Designing a minibinder for immunity protein Imm1

Our target is immunity protein Imm1 from Streptoalloteichus.

Target sequence: MTYSAHFHLQARQGAFSEAARTDDELARLFERLTEAKGIKHNPSLHIVERPRFGPAEVPDHGLKLDVDVAAGIGALAYFGPDFSAPSMSLSEPEIPHAPVLYRDRGIGEPFPANAVIPLEKVREAVLEFRRSGGRRPTCVEWQEADEW

Starting minibinder: MTEEQKEFLRRNGRWIFRFYIDEFLYYFKNDEDLDPLDDDDDVEDREAAFASFMEDLDAFLEEEEEQ

Backbone model:
Amino acid sequence: MTYSAHFHLQARQGAFSEAARTDDELARLFERLTEAKGIKHNPSLHIVERPRFGPAEVPDHGLKLDVDVAAGIGALAYFGPDFSAPSMSLSEPEIPHAPVLYRDRGIGEPFPANAVIPLEKVREAVLEFRRSGGRRPTCVEWQEADEW
Amino acid sequence: MTEEQKEFLRRNGRWIFRFYIDEFLYYFKNDEDLDPLDDDDDVEDREAAFASFMEDLDAFLEEEEEQ
């Protein structure tokens, strides 16, 4: 089965919600993210073909990210039914002096410093997320994100 | 819904909503012929949407428990 990754991005100059059905399409959407200016909220992805559930008909999984292209870094948050709690990316070793990234840009809620990973790892994880049908990417190490 | 899905919603409902609240508000404003990229009242809009979502989730889970 071929999976479509729904990619949502809001920036001051505009927003998009587009589905990517191939690696090339998704890589192009990721490039639009890296070229975007004034990102307002964390970009998010989910798999179009998976069922929605609950009263708001939300996906049962998701990948959320933040990036700093100039610094060459990003960070990821994931949730899905295979895990009892949400996850964040984990760097080992921690990147020294990395700029702060946000797991909720709208309220300025930061990722912990050890969630910051190289941007290329974020790109790889996004591509794997689509290929796997929304499973947590294995090309990244993860830690539990249990705070709300 | 399976029991596993219900338990997932109970544990993670607030987190799931925070994953999608900004996309939800984008579509809501667009459907209301408002500027979805307008920053005015974003905090109040998010809090109202969060409260509404949590009320609906709680009611939904209560209905499922009665079955």

Every structure and binding effect here is computed; none is measured.

We begin with Glu23 to Gln, in the binder's first helix. The glutamate hydrogen-bonds to the target's His6 and lies against its His8. This variant is predicted to bind about as well as its parent sequence, the starting design, which we keep. Glutamine holds on to His8 but loses the bond to His6, so neither that bond nor the charge seems essential here.

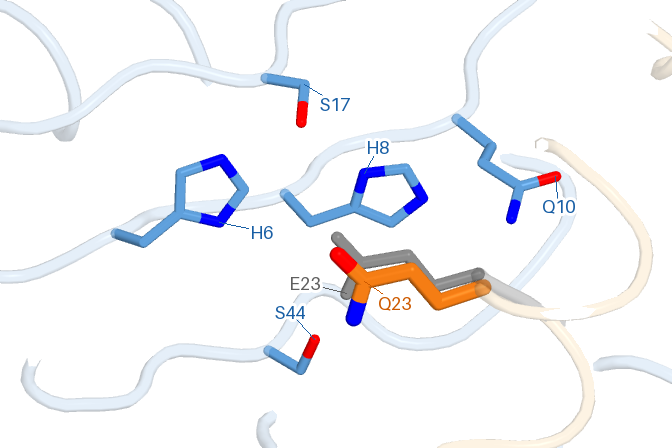
Glu23 to Gln near the target's His6, His8 and Ser44, with the old side chain gray, the new one orange and target residues blue. Dashes in these pictures mark polar contacts in a single prediction; a bond that most other predictions lack is treated as absent in the text.

The next design combines Tyr26 to Phe in the first helix, Asp38 to Val in the loop and Leu57 to Phe in the second helix. Tyr26 rests on the target's His8, Gln10 and Ala15, while Asp38 and Leu57 only graze its Lys40 and Pro55, respectively. If we introduce all three, the predicted verdict is improvement, and this becomes the parent sequence. Phe26 keeps the same partners without a hydroxyl, Val38 stays peripheral, and Phe57 reaches the target's Val58. That added nonpolar contact may help, though we cannot divide the credit.

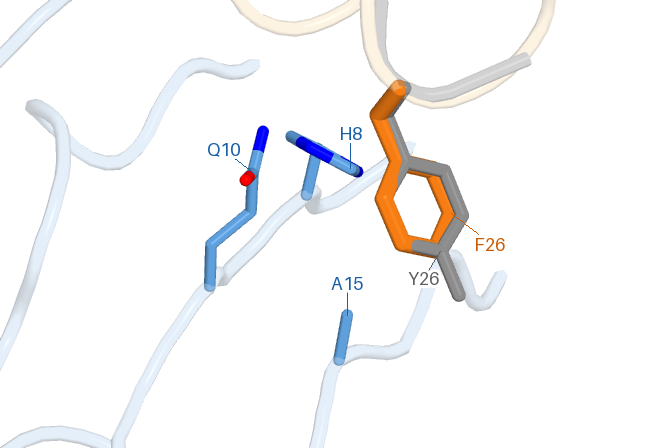
Tyr26 to Phe beside the target's His8, Gln10 and Ala15.

Now take Gln5 to Lys, Phe24 to Tyr and Phe57 to Leu. In the first helix, Gln5 touches the target's Phe53 and Phe24 its Val58, which the binder's Phe57 also meets. Note that this set weakens predicted affinity, so we leave it behind. No reliable bound arrangement emerges. Adding a hydroxyl and removing a ring near the same valine could spoil a nonpolar patch, but neither change is tested alone.

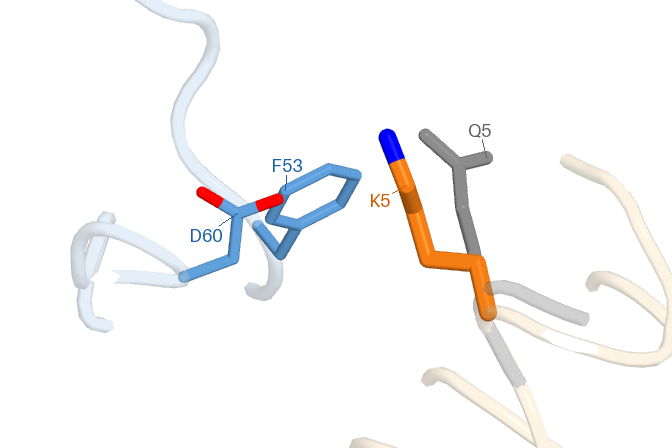
Gln5 to Lys near the target's Phe53 and Asp60.

Next comes Phe17 to His, at a first-helix position touching the target's Ala56 and Val58. Seemingly, this variant's computed affinity is higher than that of the parent sequence, and we carry it forward. Histidine only brushes Val58, while the binder's Phe19 gains contact with the target's Trp148 and its Pro36 with Lys40. A few other contacts fade. Perhaps a smaller, more polar ring suits this edge and lets the helix settle differently, but the contacts give no clear explanation.

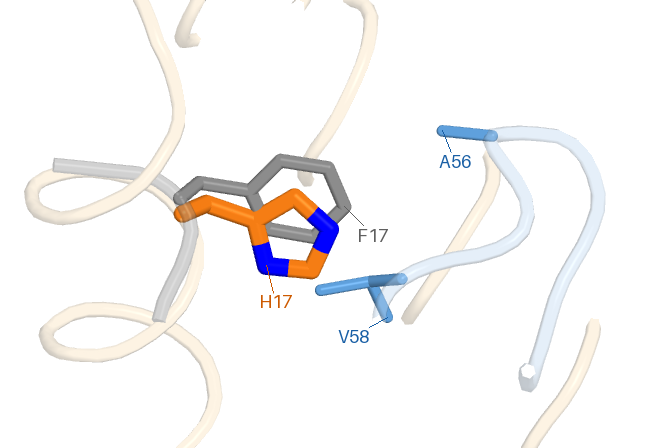
Phe17 to His beside the target's Ala56 and Val58.

Consider Phe8 to Tyr, Phe19 to Tyr, Phe26 to Lys and Leu34 to Ile. On the target, Phe8 covers Asp60 and Phe79 through Pro81, and Phe19 sits among Gly62, Leu63, Lys64, Phe79 and Trp148. Phe26 meets His8 and Gln10, and Leu34, in the loop, skims Ala11. The predicted effect on binding is a large reduction, and the parent sequence stands. The complex cannot be placed with confidence. A hydroxyl in the enclosed site at 19, or a charge replacing the ring at 26, could be responsible.

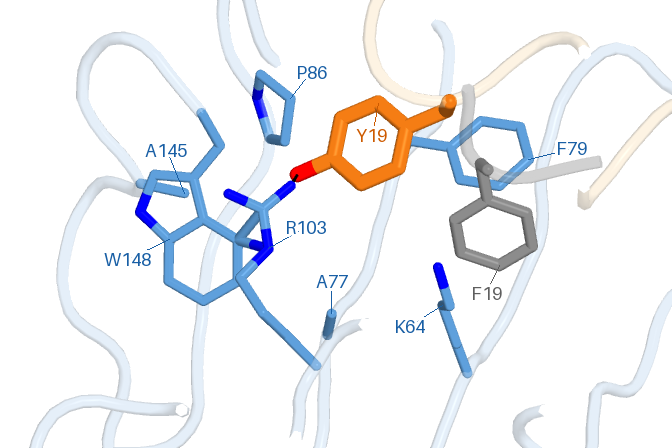
Phe19 to Tyr among the target's Lys64, Ala77, Phe79 and Trp148.

We return to the first helix with Glu23 to Asn. In the parent sequence, this glutamate touches the target's His8 and hydrogen-bonds to its Ser44. Given this replacement, predicted binding drops sharply, so glutamate stays. Asparagine keeps both interactions, yet the binder's Asp22 loses its backbone bond to the target's Gln10, and Phe26 leaves His8. Since glutamine was tolerated earlier, length probably matters more than charge. The shorter side chain may pull its neighbors out of position, and asparagine is also less comfortable in a helix.

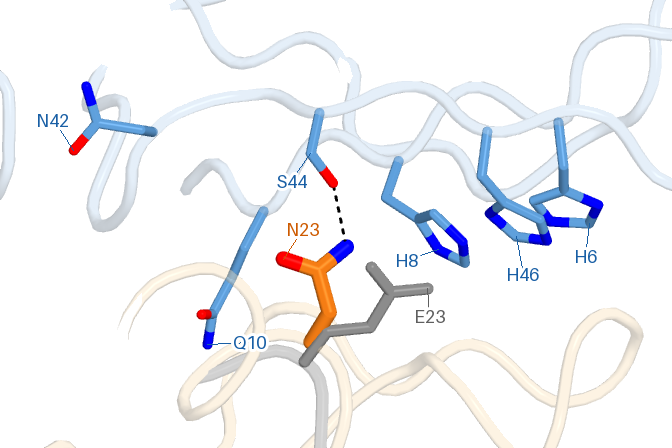
Glu23 to Asn near the target's His8, Gln10 and Ser44.

Now we try Ile16 to Lys, where the first helix presses isoleucine against the target's Val58 and Phe79. In the prediction, this variant behaves as a severely compromised binder, and we set it aside. We get no dependable picture of its contacts. The likely trouble is a charge placed between nonpolar side chains, where it would shed water without finding a partner.

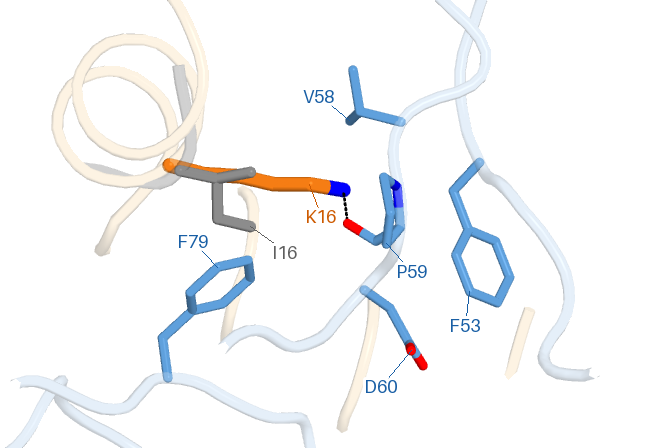
Ile16 to Lys near the target's Val58 and Phe79.

The following design is Phe19 to Met. The ring lies along the target's Gly62 through Lys64 and against Phe79 and Trp148, and this residue also makes a backbone hydrogen bond with Lys64. If methionine goes in, the computed verdict is impairment, so we retain phenylalanine. Methionine still reaches Lys64 and Phe79, but the other contacts and its hydrogen bond disappear. Being nonpolar is apparently not enough, as a slender, flexible chain covers less of this site than a flat ring.

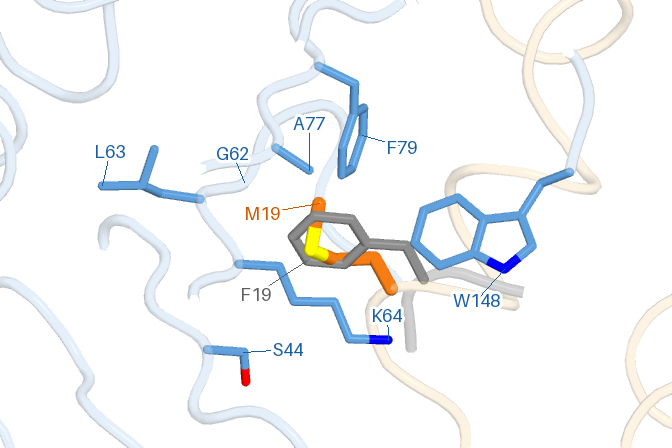
Phe19 to Met among the target's Gly62, Leu63, Lys64, Phe79 and Trp148.

Here we combine Asp22 to Glu, Glu23 to Ala, Asp41 to Phe and Phe57 to Glu. Asp22, in the first helix, hydrogen-bonds to the target's His41 and Gln10, close to the like charge of its Asp104. Glu23 meets the target's His8 and Ser44, Phe57 meets its Val58, and Asp41, in the loop, has no lasting partner. Note that predicted affinity weakens greatly, and we keep none of these. With no trustworthy complex, we can only suspect the lost reach at 23, the new charge beside Val58, or a longer acid approaching Asp104.

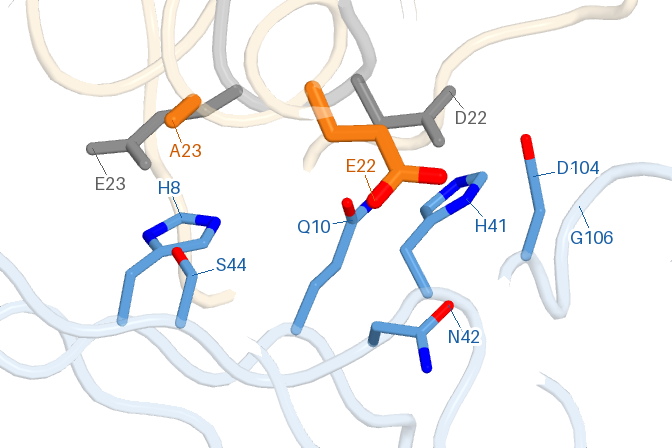
Asp22 to Glu and Glu23 to Ala near the target's His8, His41, Ser44 and Asp104.

Next are Asn12 to His, Arg18 to Phe and Phe19 to Met in the first helix, with Leu37 to Phe in the loop. Asn12 bonds to the backbone of the target's Ser84, Arg18 leans on its Trp148, Phe19 fills the site beside its Phe79, and Leu37 grazes its Arg12. The variant's modelled affinity appears far lower, leaving the parent sequence unchanged. Its docking is unresolved. Methionine at 19 is already unfavorable alone, and the other replacements may add to that cost.

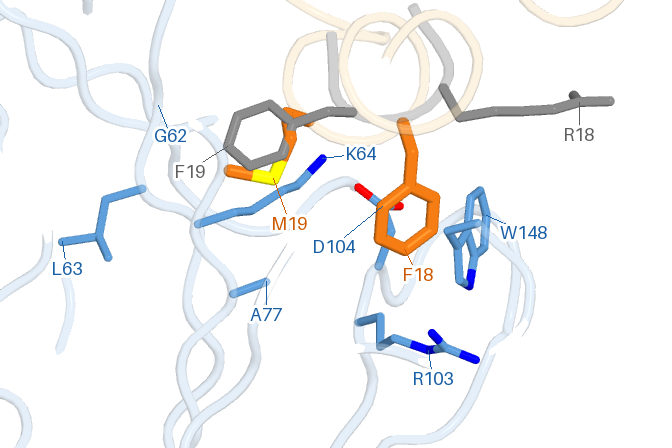
Phe19 to Met and Arg18 to Phe near the target's Lys64, Arg103 and Trp148.

Another design pairs Phe19 to Tyr and Tyr20 to Val with Asp56 to Glu and Phe57 to Ile. Next to Phe19 in its site, Tyr20 touches the target's Val58, Pro59 and Phe79 and bonds to the backbone of His61. From the second helix, Asp56 meets the target's Pro55 and Phe57 its Val58. The computed effect on binding is a steep reduction, so we move on without them. No convincing complex forms in the model. Valine lacks both the reach and the hydroxyl of Tyr20, which makes it one plausible cause.

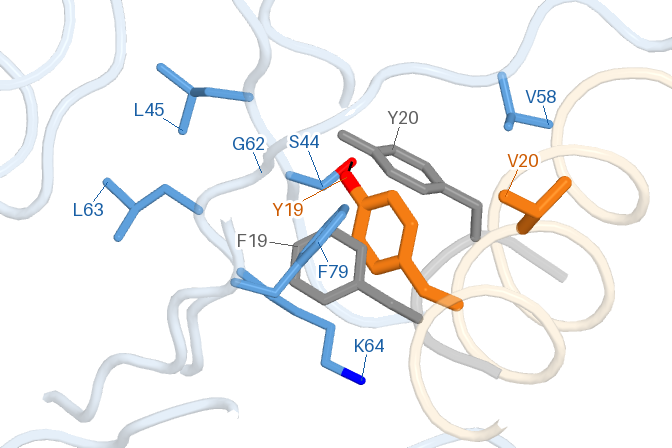
Phe19 to Tyr and Tyr20 to Val near the target's Val58, Gly62, Lys64 and Phe79.

We turn to Phe60 to Asp in the second helix, where the ring lies across the target's Phe53, Gly54 and Pro55. With this replacement, predicted binding falls heavily, and we keep the ring. The binder's position becomes uncertain. That target loop offers a largely nonpolar surface, which a short, charged side chain would probably cover poorly.

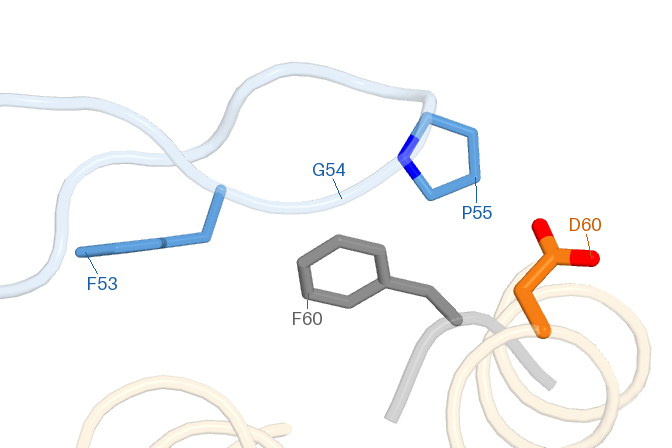
Phe60 to Asp beside the target's Phe53, Gly54 and Pro55.

Back in the first helix, we try Ile16 to Leu, Tyr20 to His and Glu23 to Ala. Ile16 and Tyr20 share the target's Val58 and Phe79, Tyr20 also bonds to its His61, and Glu23 engages its His8 and Ser44. This variant is modelled as a much poorer binder and is dropped. No bound geometry is credible. Shortening both 20 and 23 may remove their hydrogen bonds, so we cannot judge the milder leucine replacement on its own.

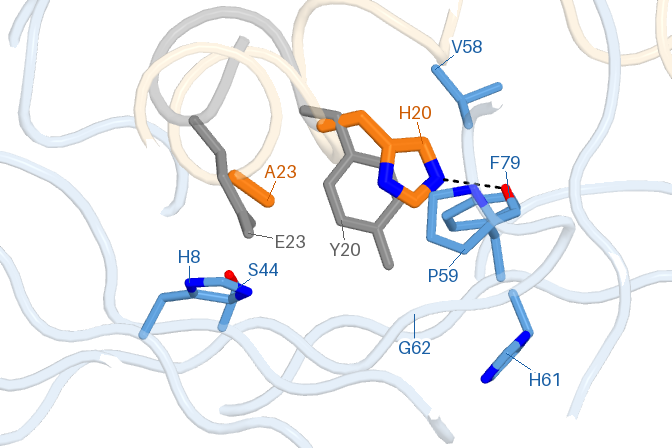
Tyr20 to His and Glu23 to Ala near the target's His8, Ser44, His61 and Phe79.

Now come Leu9 to Asn, Leu37 to Tyr and Asp39 to Lys. Leu9, in the first helix, contacts the target's Phe53 and Asp60, while the two loop residues lightly touch its Arg12 and Lys40, respectively. If we introduce these, the predicted verdict is severe impairment, and the parent sequence remains. The model settles on no clear placement. Asparagine may cover the target's Phe53 poorly, and lysine could be repelled by that positively charged neighborhood.

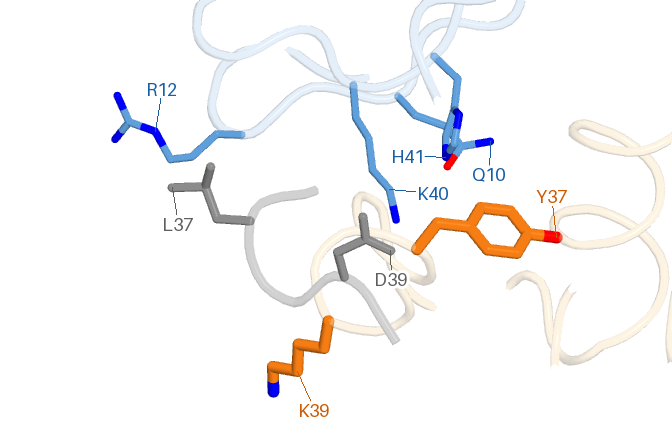
Leu37 to Tyr and Asp39 to Lys near the target's Arg12 and Lys40, with the variant laid onto the parent sequence's pose.

Take Met1 to Leu, Phe19 to Tyr, Asp39 to Ser and Asp41 to Glu. Met1, at the binder's tip, touches the target's Phe53, and Phe19 occupies its site by Lys64 and Phe79. In the loop, Asp39 skims the target's Lys40 and Asp41 makes no consistent contact. Note the expected result, much weaker affinity, so we discard the set. Again the interface is undefined. All three designs with tyrosine at 19 fare badly, suggesting that its hydroxyl fits poorly, although it always comes with other changes.

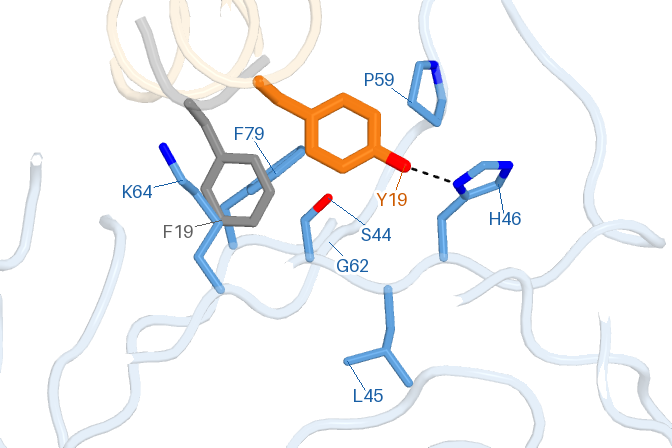
Phe19 to Tyr among the target's Ser44, Gly62, Lys64 and Phe79.

Next is His17 to Asp, where the first-helix histidine makes only glancing contact with the target's Val58. Compared with the parent sequence, predicted affinity looks far lower, and histidine stays. There is no reliable complex to inspect, and so light a contact hardly explains the loss. Aspartate may destabilize the helix or put an unwelcome charge beside nonpolar surface. The earlier gain from histidine evidently does not extend to every polar residue.

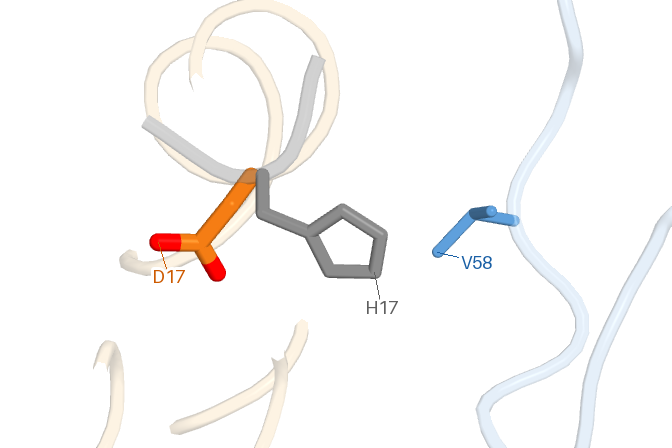
His17 to Asp beside the target's Val58.

Consider Gln5 to Lys, Phe8 to Tyr and Trp15 to Val in the first helix, with Asp33 to Gly in the loop. On the target, Gln5 grazes Phe53, and Phe8 covers Asp60 and Phe79 through Pro81. Trp15 touches Phe79, Pro86 and Trp148 and bonds to the backbone of Asp146, while Asp33 has no steady partner. The predicted effect on binding is an improvement, giving us a new parent sequence.

Lys5 now forms a salt bridge with the target's Asp60 and rests on its Phe53, and Tyr8 hydrogen-bonds to the Asp60 backbone. Val15 keeps Phe79 and Pro86, Gly33 stays clear of the target, and the binder's Phe19 adds the target's Ala77 and Tyr78. The polar links and a better-seated Phe19 may outweigh the lost tryptophan contacts, though no replacement is isolated. Lys5 and Tyr8 each appeared in an unfavorable design earlier, so a combination need not tell us about each member.

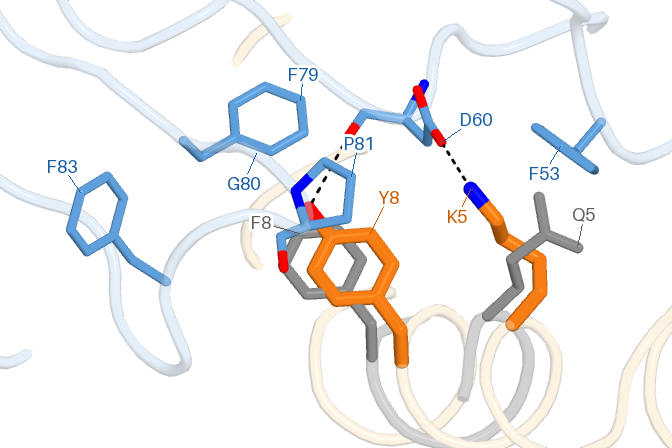
Phe8 to Tyr and Gln5 to Lys near the target's Phe53, Asp60, Gly80 and Pro81.

From there we try Leu9 to Asn, Tyr27 to Leu and Phe57 to Val. In the first helix, Leu9 touches the target's Phe53 and Tyr27 hydrogen-bonds to its Ser17. The binder's Phe57 now lies on the target's Phe53 and Gly54. Given these replacements, computed binding drops steeply, and we keep the parent sequence. The binder finds no well-defined position. Two changes probably thin the nonpolar cover over the target's Phe53, and the third removes the hydroxyl that can reach Ser17.

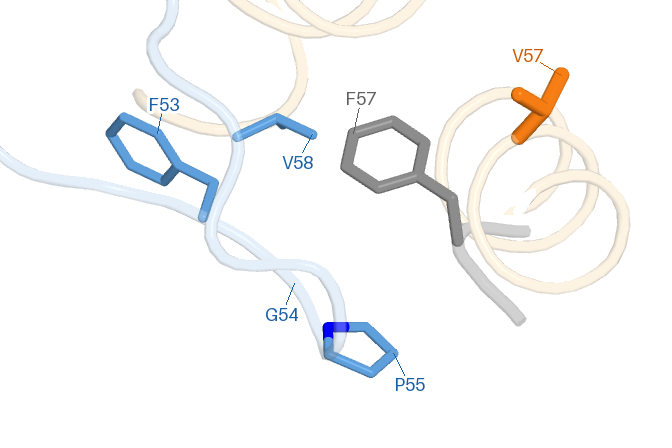
Phe57 to Val near the target's Phe53, Gly54 and Val58, with the variant laid onto the parent sequence's pose.

The best design overall therefore carries Lys5, Tyr8, Val15, His17, Phe26, Gly33, Val38 and Phe57. It is predicted to bind far better than the start, with a confidently modelled interface.

Final sequence: MTEEKKEYLRRNGRVIHRFYIDEFLFYFKNDEGLDPLVDDDDVEDREAAFASFMEDFDAFLEEEEEQ

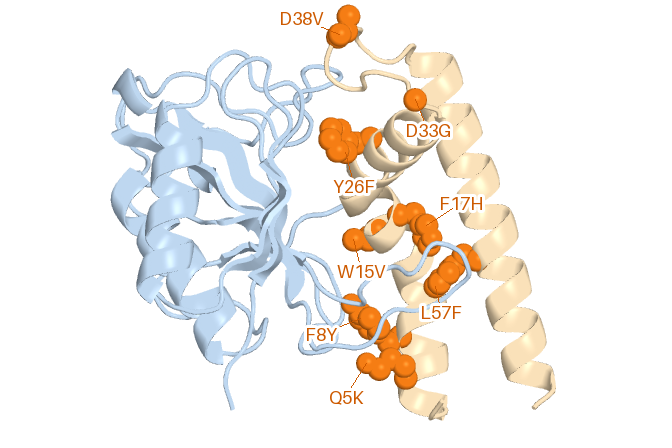
The whole final complex, with the target pale blue, the binder pale orange and side chains that differ from the start as orange spheres.

So what does Imm1 want? The predictions favor a first helix with a nonpolar center: Ile16 against the target's Val58 and Phe79, the flat ring of Phe19 between its Lys64 and Phe79, and Tyr20 reaching its His61 backbone. They favor an aromatic ring at binder position 60 over the target's Phe53 to Pro55. With evidence only from combinations, they also favor nonpolar support there from Leu9 and Phe57, a ring at 26 by the target's His8, and Lys5 and Tyr8 facing its Asp60. Position 23 prefers a long polar side chain, such as glutamate or glutamine, and 17 does best with histidine among the residues tried.

The predictions argue against lysine at 16, aspartate at 17 or 60, asparagine at 23, and methionine, or probably tyrosine, at 19. They favor keeping the nonpolar center closely fitted and placing charges where the target offers a partner.